Designing a nanobody against a Mor transcription activator domain-containing protein

The target is a Mor transcription activator domain-containing protein from Bacteroidales, possibly a single domain of it.

Target sequence: MKVHEILAFNKELLEKLYSAGLNTSDFLHVDLYNEYARLKRDGLKKAYIVSFLSDQYSMSERKVYQVISKMERSV

Starting nanobody, numbered sequentially along the chain: EVQLVESGGGQVETGGSLRLSCQASGSIDSIRFMAWFRQRPGKEREFVATIYTASGRTTYGSSVKGRFTISRDNAKSTVYLQMNSLKPEDTAVYYCYASQRYDSSWGQGTQVTVSS

A model of the two together, with the target as the first chain:
């Protein structure tokens, strides 16, 4: 598939992401966020969850907090 | 896809010890960590201890640190909670918990009662 084809197929979605200030690369953090949300719902404290996700996803704890904050933004 | 069965609960005097066991079955290779939670009478469920599957690292809730030890067998199918220096405030239903990447599982619980 050529670049112009994939961009054209997804144009409406890409326009919405652009207007919301999101990068397409943000999808790389959806699994991390979903795991965070599930663990929080199960009753683990945020600090424990962040430490675990930092190890599992090879990210600093600061980066994990930033990812969570961004994923919780309303658009 | 993971089933958890706790055992080892019971009644013990203040200062005593108990060892809880949690046997996991099903898709156990996909478990990322196992943990113990407890629910004290009239309280919400609270975190007790965690053991990470890959690293074996452990963490503890502040109220049990130094008294409780979480461990696991070589086959990684059974997790233990060694509870020493038990106090009446440790009286609770203790739940085993397992986390996979997309799912979590809970045991049915085992009662621990610490008499004064």
């Amino acid at each position: 598939m050529k670049v112009h084809e994939i961009l054209a197929f997804n144009k409406e979605l890409l326009e919405k992401l652009y207007s919301a200030g999101l990068n397409t690369s943000d999808f790389l953090h959806v699994d991390l966020y979903n795991e965070y949300a599930r663990l929080k719902r199960d009753g683990l404290k945020k600090a424990y969850i962040v430490s675990f996700l930092s190890d599992q996803y090879s990210m600093s704890e600061r980066k994990v907090y930033q990812v969570i904050s961004k994923m919780e933004r309303s658009v | 896809e993971v089933q958890l069965v706790e055992s080892g609960g019971g009644q013990v005097e203040t200062g005593g010890s108990l060892r809880l066991s949690c046997q996991a079955s099903g898709s156990i290779d996909s478990i990322r960590f196992m943990a113990w939670f407890r629910q004290r009478p009239g309280k919400e469920r609270e975190f007790v201890a965690t053991i990470y599957t890959a690293s074996g690292r452990t963490t503890y809730g502040s109220s049990v640190k130094g008294r409780f030890t979480i461990s696991r067998d070589n086959a990684k199918s059974t997790v233990y909670l060694q509870m020493n220096s038990l106090k009446p405030e440790d009286t609770a239903v203790y739940y085993c918990y397992a986390s996979q990447r997309y799912d979590s599982s809970w045991g049915q619980g085992t009662q621990v009662t610490v008499s004064s």

All structures and effects on binding described here are computed predictions, not measurements.

The first design changes the binder's Ser99 to Glu, which is expected to hurt badly. Ser99, in the CDR3 loop, hydrogen bonds to the target's Arg38. An acid might seem a natural partner for arginine, but the variant cannot be placed reliably on the target. Glutamate is longer than serine, and its charge may sit poorly near the target's Glu35 and Asp42. The starting sequence remains the best design so far.

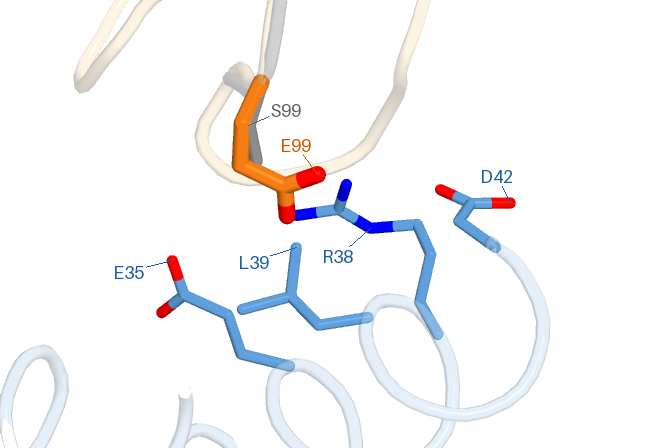
Ser99 to Glu laid onto the earlier pose near the target's Glu35, Arg38, Leu39 and Asp42, with the old side chain gray, the new one orange and target residues blue. Each close-up shows one of several predicted models, with close polar atoms joined by dashes; the text follows the consensus of the predictions, so the two can differ.

Substituting Arg32 to Val in the binder's CDR1 is expected to hurt. The arginine forms a salt bridge with the target's Glu35 and lies against Phe52 and Gln56. Valine has neither the charge nor the reach for this, which may be why no dependable binding arrangement emerges. Arg32 stays.

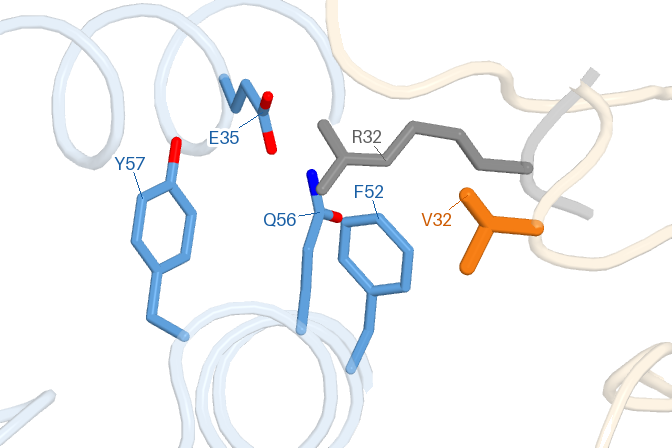
Arg32 to Val, with the target's Glu35, Phe52, Gln56 and Tyr57.

In CDR3, Asp103 to Gln is expected to help. Both residues hydrogen bond to the target's Arg38 through their backbone, so the contacts do not explain the gain. One possibility is that shedding a negative charge suits a loop that passes close to the target's Asp42. This becomes the best design so far, and Gln103 is carried forward.

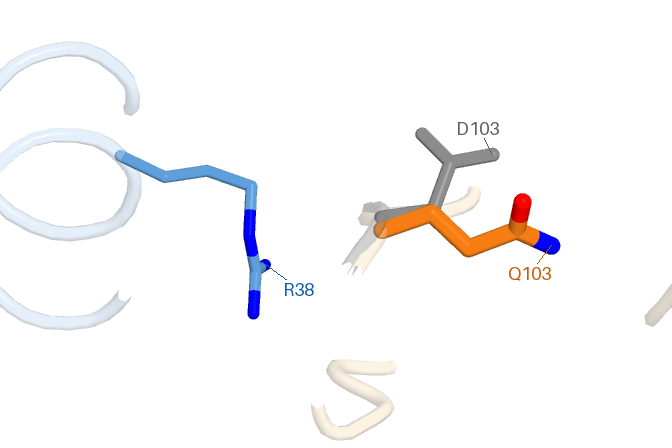
Asp103 to Gln, with the target's Arg38.

The next design combines Phe33 to Leu in CDR1 with Tyr97 to Arg in CDR3, and is expected to hurt severely. The binder's Phe33 rests on a hydrophobic patch made by the target's Leu39, Leu44 and Phe52. Tyr97 hydrogen bonds to the target's Asp42 while its ring covers that residue and Leu44. The variant's position on the target is uncertain. Losing both rings may leave the patch poorly covered, but neither substitution can be blamed individually, and neither is kept.

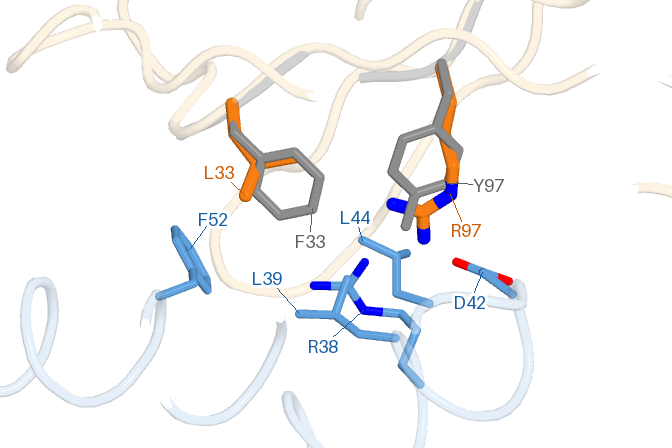
Phe33 to Leu and Tyr97 to Arg laid onto the earlier pose, with the target's Arg38, Leu39, Asp42, Leu44 and Phe52.

Changing the binder's Arg101 to His, also in CDR3, is expected to hurt. Arg101 makes a salt bridge with the target's Asp31 and a backbone hydrogen bond to Arg38. Histidine is shorter and mostly uncharged, so it may be a poorer partner for Asp31 in this setting. With no trustworthy model of the complex, that remains a guess, and the substitution is set aside.

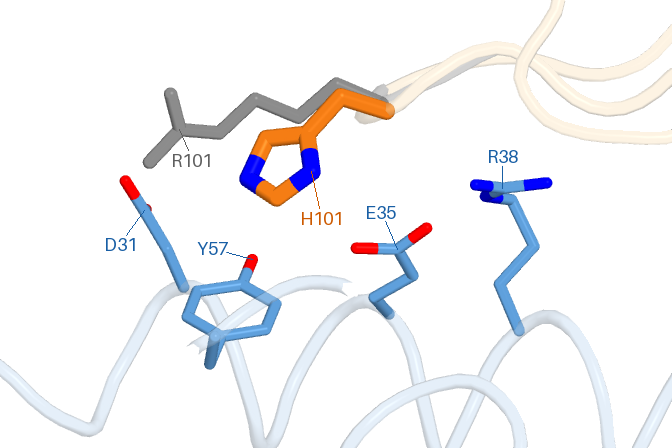
Arg101 to His laid onto the earlier pose, with the target's Asp31, Glu35, Arg38 and Tyr57.

Together, Arg57 to Tyr in CDR2 and Ser104 to Thr in CDR3 are expected to hurt a great deal. The binder's Arg57 hydrogen bonds to the target's Ser51 and pairs with Asp55, while Ser104 hydrogen bonds to the target's Arg38 and Asp42. The variant finds no convincing placement. Tyrosine cannot supply the salt bridge, and threonine's extra methyl group could crowd the hydroxyl's partners. Either might be responsible, and both are dropped.

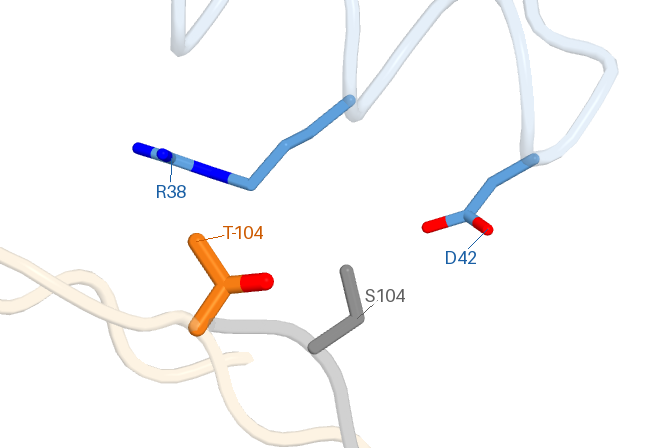
Ser104 to Thr, with the target's Arg38 and Asp42.

A design with Tyr97 to Glu and Gln103 to Glu is expected to hurt heavily. It trades the binder's tyrosine, which touches the target's Asp42 and Leu44, for an acid, and restores a negative charge where the backbone meets the target's Arg38. How it would bind is unresolved. Repulsion from Asp42 and loss of the ring are plausible causes. The best design so far still differs from the start only by Gln103.

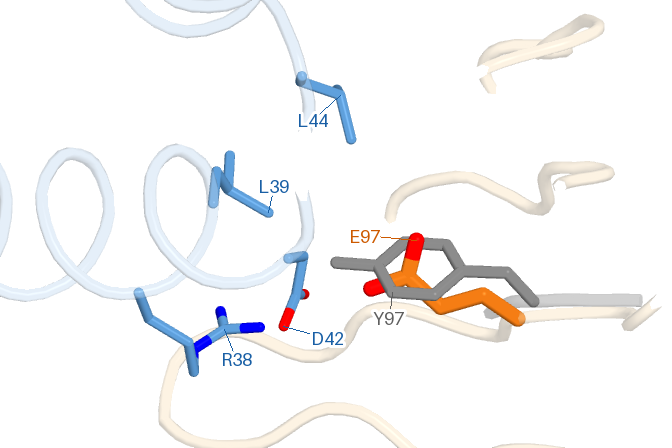
Tyr97 to Glu, with the target's Arg38, Leu39, Asp42 and Leu44.

Pairing Phe33 to Met in CDR1 with Thr59 to Asp in CDR2 is expected to help. Methionine keeps the contacts with the target's Leu39, Leu44 and Phe52, so this patch does not require an aromatic partner. Asp59 lies against the target's Tyr48, as threonine did, and the binder's Tyr52 gains a hydrogen bond to the target's Ser51. A flexible methionine may settle more comfortably on the patch, though the credit cannot be divided. Both substitutions enter the best design so far.

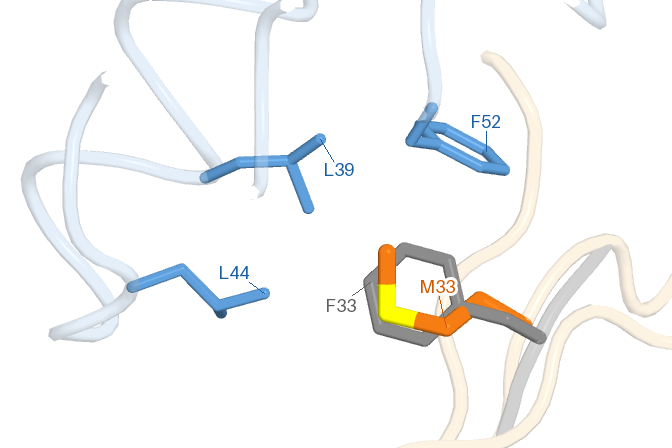
Phe33 to Met, with the target's Leu39, Leu44 and Phe52.

Back in CDR3, Ser99 to Asp is expected to hurt. Aspartate turns serine's hydrogen bond with the target's Arg38 into a salt bridge and touches Leu39, but it also comes near the like-charged Glu35. Meanwhile, the binder's Arg32 ends up close to the target's Arg38 and loses its hold on Gln56, and the binder's Tyr52 loses its bond to Ser51. A new salt bridge can apparently cost more than it returns when the surrounding charges are mixed. Ser99 is retained.

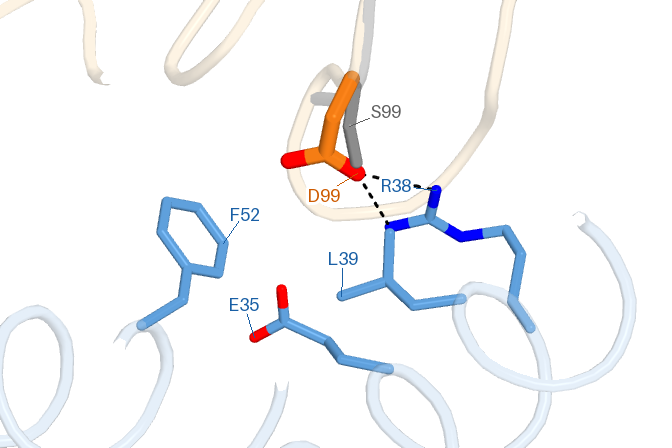
Ser99 to Asp, with the target's Glu35, Arg38, Leu39 and Phe52.

With Arg57 to His and Tyr97 to Arg, the next design is expected to hurt considerably. It replaces the binder side chain that hydrogen bonds to the target's Ser51, along with the ring that covers Asp42 and Leu44, and no reliable complex results. Arginine could in principle pair with Asp42, but is probably a poor cover for a leucine. The two effects cannot be separated, and neither substitution goes forward.

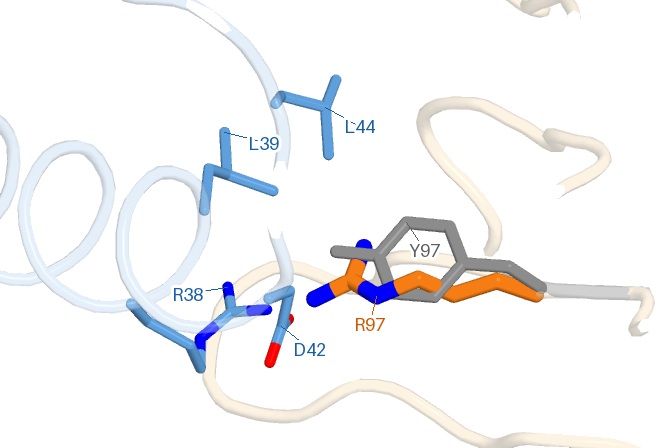
Tyr97 to Arg laid onto the earlier pose, with the target's Arg38, Leu39, Asp42 and Leu44.

Combining Tyr52 to Thr in CDR2 with Arg101 to His in CDR3 is expected to help. The binder's Tyr52 hydrogen bonds to the target's Ser51 and to the backbone of Tyr48 and Phe52. Threonine gives these bonds up but still touches Phe52, and the binder's Thr50 now reaches the target's Leu44, suggesting that a smaller residue lets CDR2 sit closer. His101 loses the salt bridge with the target's Asp31, keeps the backbone bond to Arg38 and adds a hydrogen bond to Tyr57. Although histidine fared poorly alone in an earlier design, this pair is carried into the best design so far.

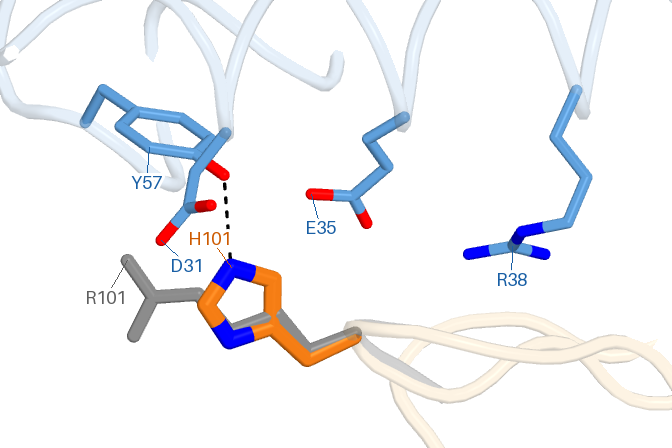
Arg101 to His, with the target's Asp31, Glu35, Arg38 and Tyr57.

The neighboring CDR3 substitutions Ser99 to Arg and Gln100 to Asp are expected to hurt sharply. Both original residues hydrogen bond to the target's Arg38, the glutamine through its backbone. The variant has no well-supported place on the target. A bulky positive side chain facing Arg38 could disrupt the loop, though the aspartate may contribute too. Both are discarded.

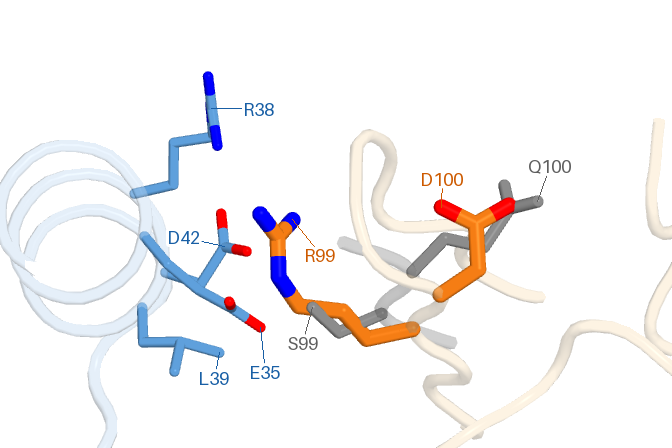
Ser99 to Arg and Gln100 to Asp, with the target's Glu35, Arg38, Leu39 and Asp42.

Reverting the binder's His101 to Arg is expected to make essentially no difference. Arginine regains the salt bridge with the target's Asp31 and keeps the bonds to Arg38 and Tyr57, so that bridge seems to add little here. Since the earlier gain survives without histidine, it probably comes from the binder's Thr52. His101 stays in the best design so far.

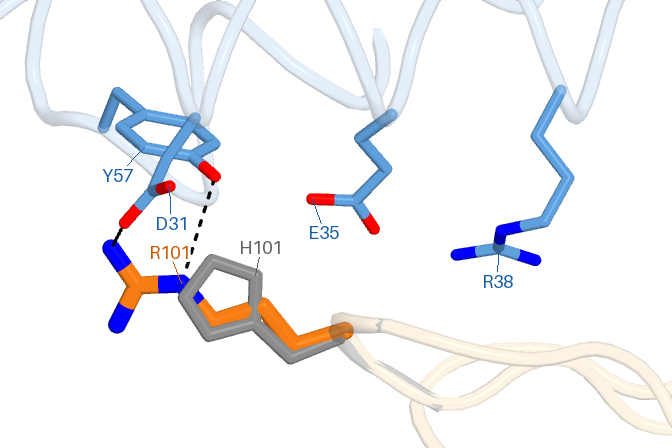
His101 to Arg, with the target's Asp31, Glu35, Arg38 and Tyr57.

Introducing Met33 to Tyr and Ser104 to Tyr is expected to hurt greatly. The binder's Met33 now touches the target's Leu39, Leu44, Tyr48 and Phe52, while Ser104 links the target's Arg38 and Asp42. The variant cannot be positioned with any certainty. Tyrosine could bury a polar hydroxyl at the first site or overfill the second, and neither substitution is adopted.

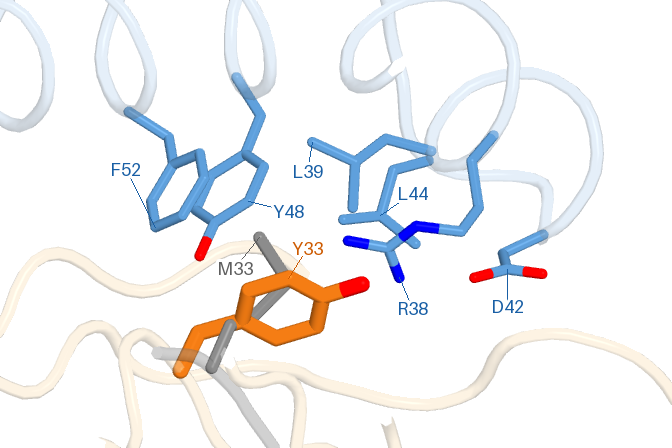
Met33 to Tyr, with the target's Arg38, Leu39, Asp42, Leu44, Tyr48 and Phe52.

A design carrying Arg32 to Trp and His101 to Lys is expected to hurt. Tryptophan lies against the target's Glu35 and Phe52, but gives up arginine's salt bridge with Glu35 and hydrogen bond to Gln56. Lysine pairs with the target's Asp31 while losing the bonds to Arg38 and Tyr57. The binder's Tyr102 gains a backbone hydrogen bond to Glu35, which apparently does not offset the losses. Arg32 and His101 remain.

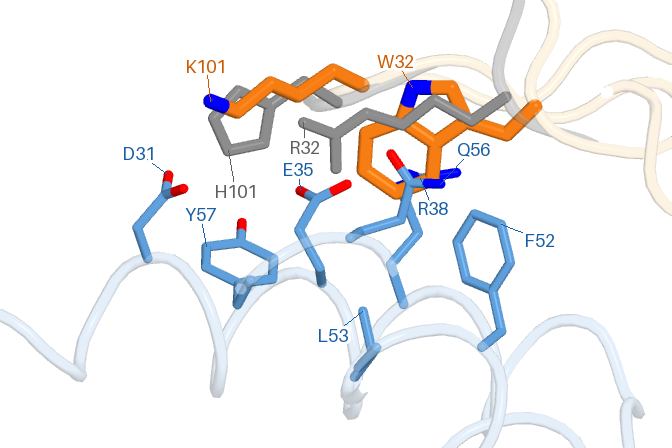
Arg32 to Trp and His101 to Lys, with the target's Asp31, Glu35, Arg38, Phe52, Leu53, Gln56 and Tyr57.

Within CDR2, Thr52 to Gln together with Asp59 to Thr is expected to hurt. Glutamine still touches the target's Phe52 and adds a hydrogen bond to Asp55, but the binder's Thr50 loses contact with Leu44. In the best design so far, Asp59 has come to form a salt bridge with the target's Lys45, and threonine keeps only the contact with Tyr48. The longer side chain, the lost charge or both may be responsible, and the pair is not kept.

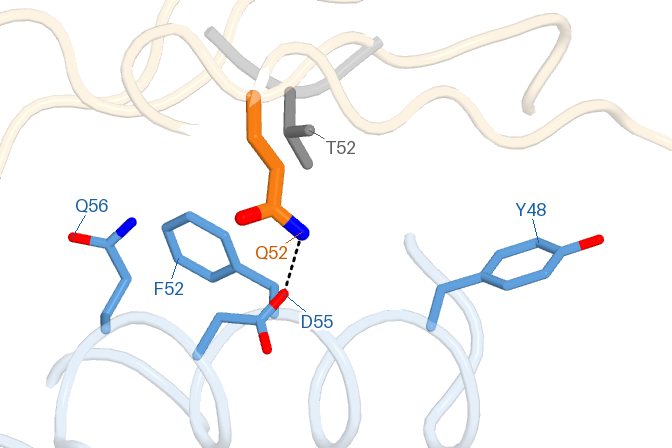
Thr52 to Gln, with the target's Tyr48, Phe52, Asp55 and Gln56.

The best design overall carries Phe33 to Met, Tyr52 to Thr, Thr59 to Asp, Arg101 to His and Asp103 to Gln. It is predicted to be far better than the start, with moderate confidence in its modelled interface.

Final nanobody: EVQLVESGGGQVETGGSLRLSCQASGSIDSIRMMAWFRQRPGKEREFVATITTASGRTDYGSSVKGRFTISRDNAKSTVYLQMNSLKPEDTAVYYCYASQHYQSSWGQGTQVTVSS

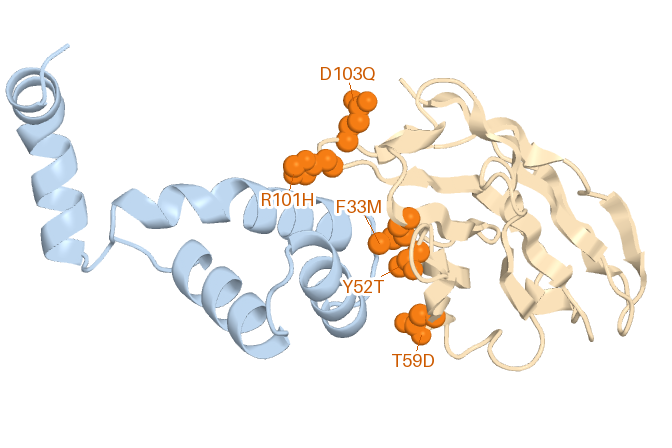
The final complex, with the target pale blue, the binder pale orange and side chains that differ from the start as orange spheres.

The predictions favor a binder that covers the target's Leu39, Leu44, Tyr48 and Phe52 with hydrophobic surface. Methionine at binder position 33 suits this patch, flanked by Thr50, a compact threonine at 52 and the framework's Phe37. Around it, they favor matched charges: the binder's Arg32 with the target's Glu35, Arg57 with Asp55, and Asp59 with Lys45.

At the target's Arg38 and Asp42, the predictions favor neutral hydrogen bonding. That means serines at binder positions 99 and 104, tyrosine at 97, glutamine over aspartate at 103, and a CDR3 backbone that can reach Arg38. Position 101 accepts histidine or arginine in the final setting. They disfavor acids at 99 and a short hydrophobic residue at 32. Charges at 97, larger residues at 104 and replacements of Arg57 also look best avoided, although those were tested only alongside other substitutions.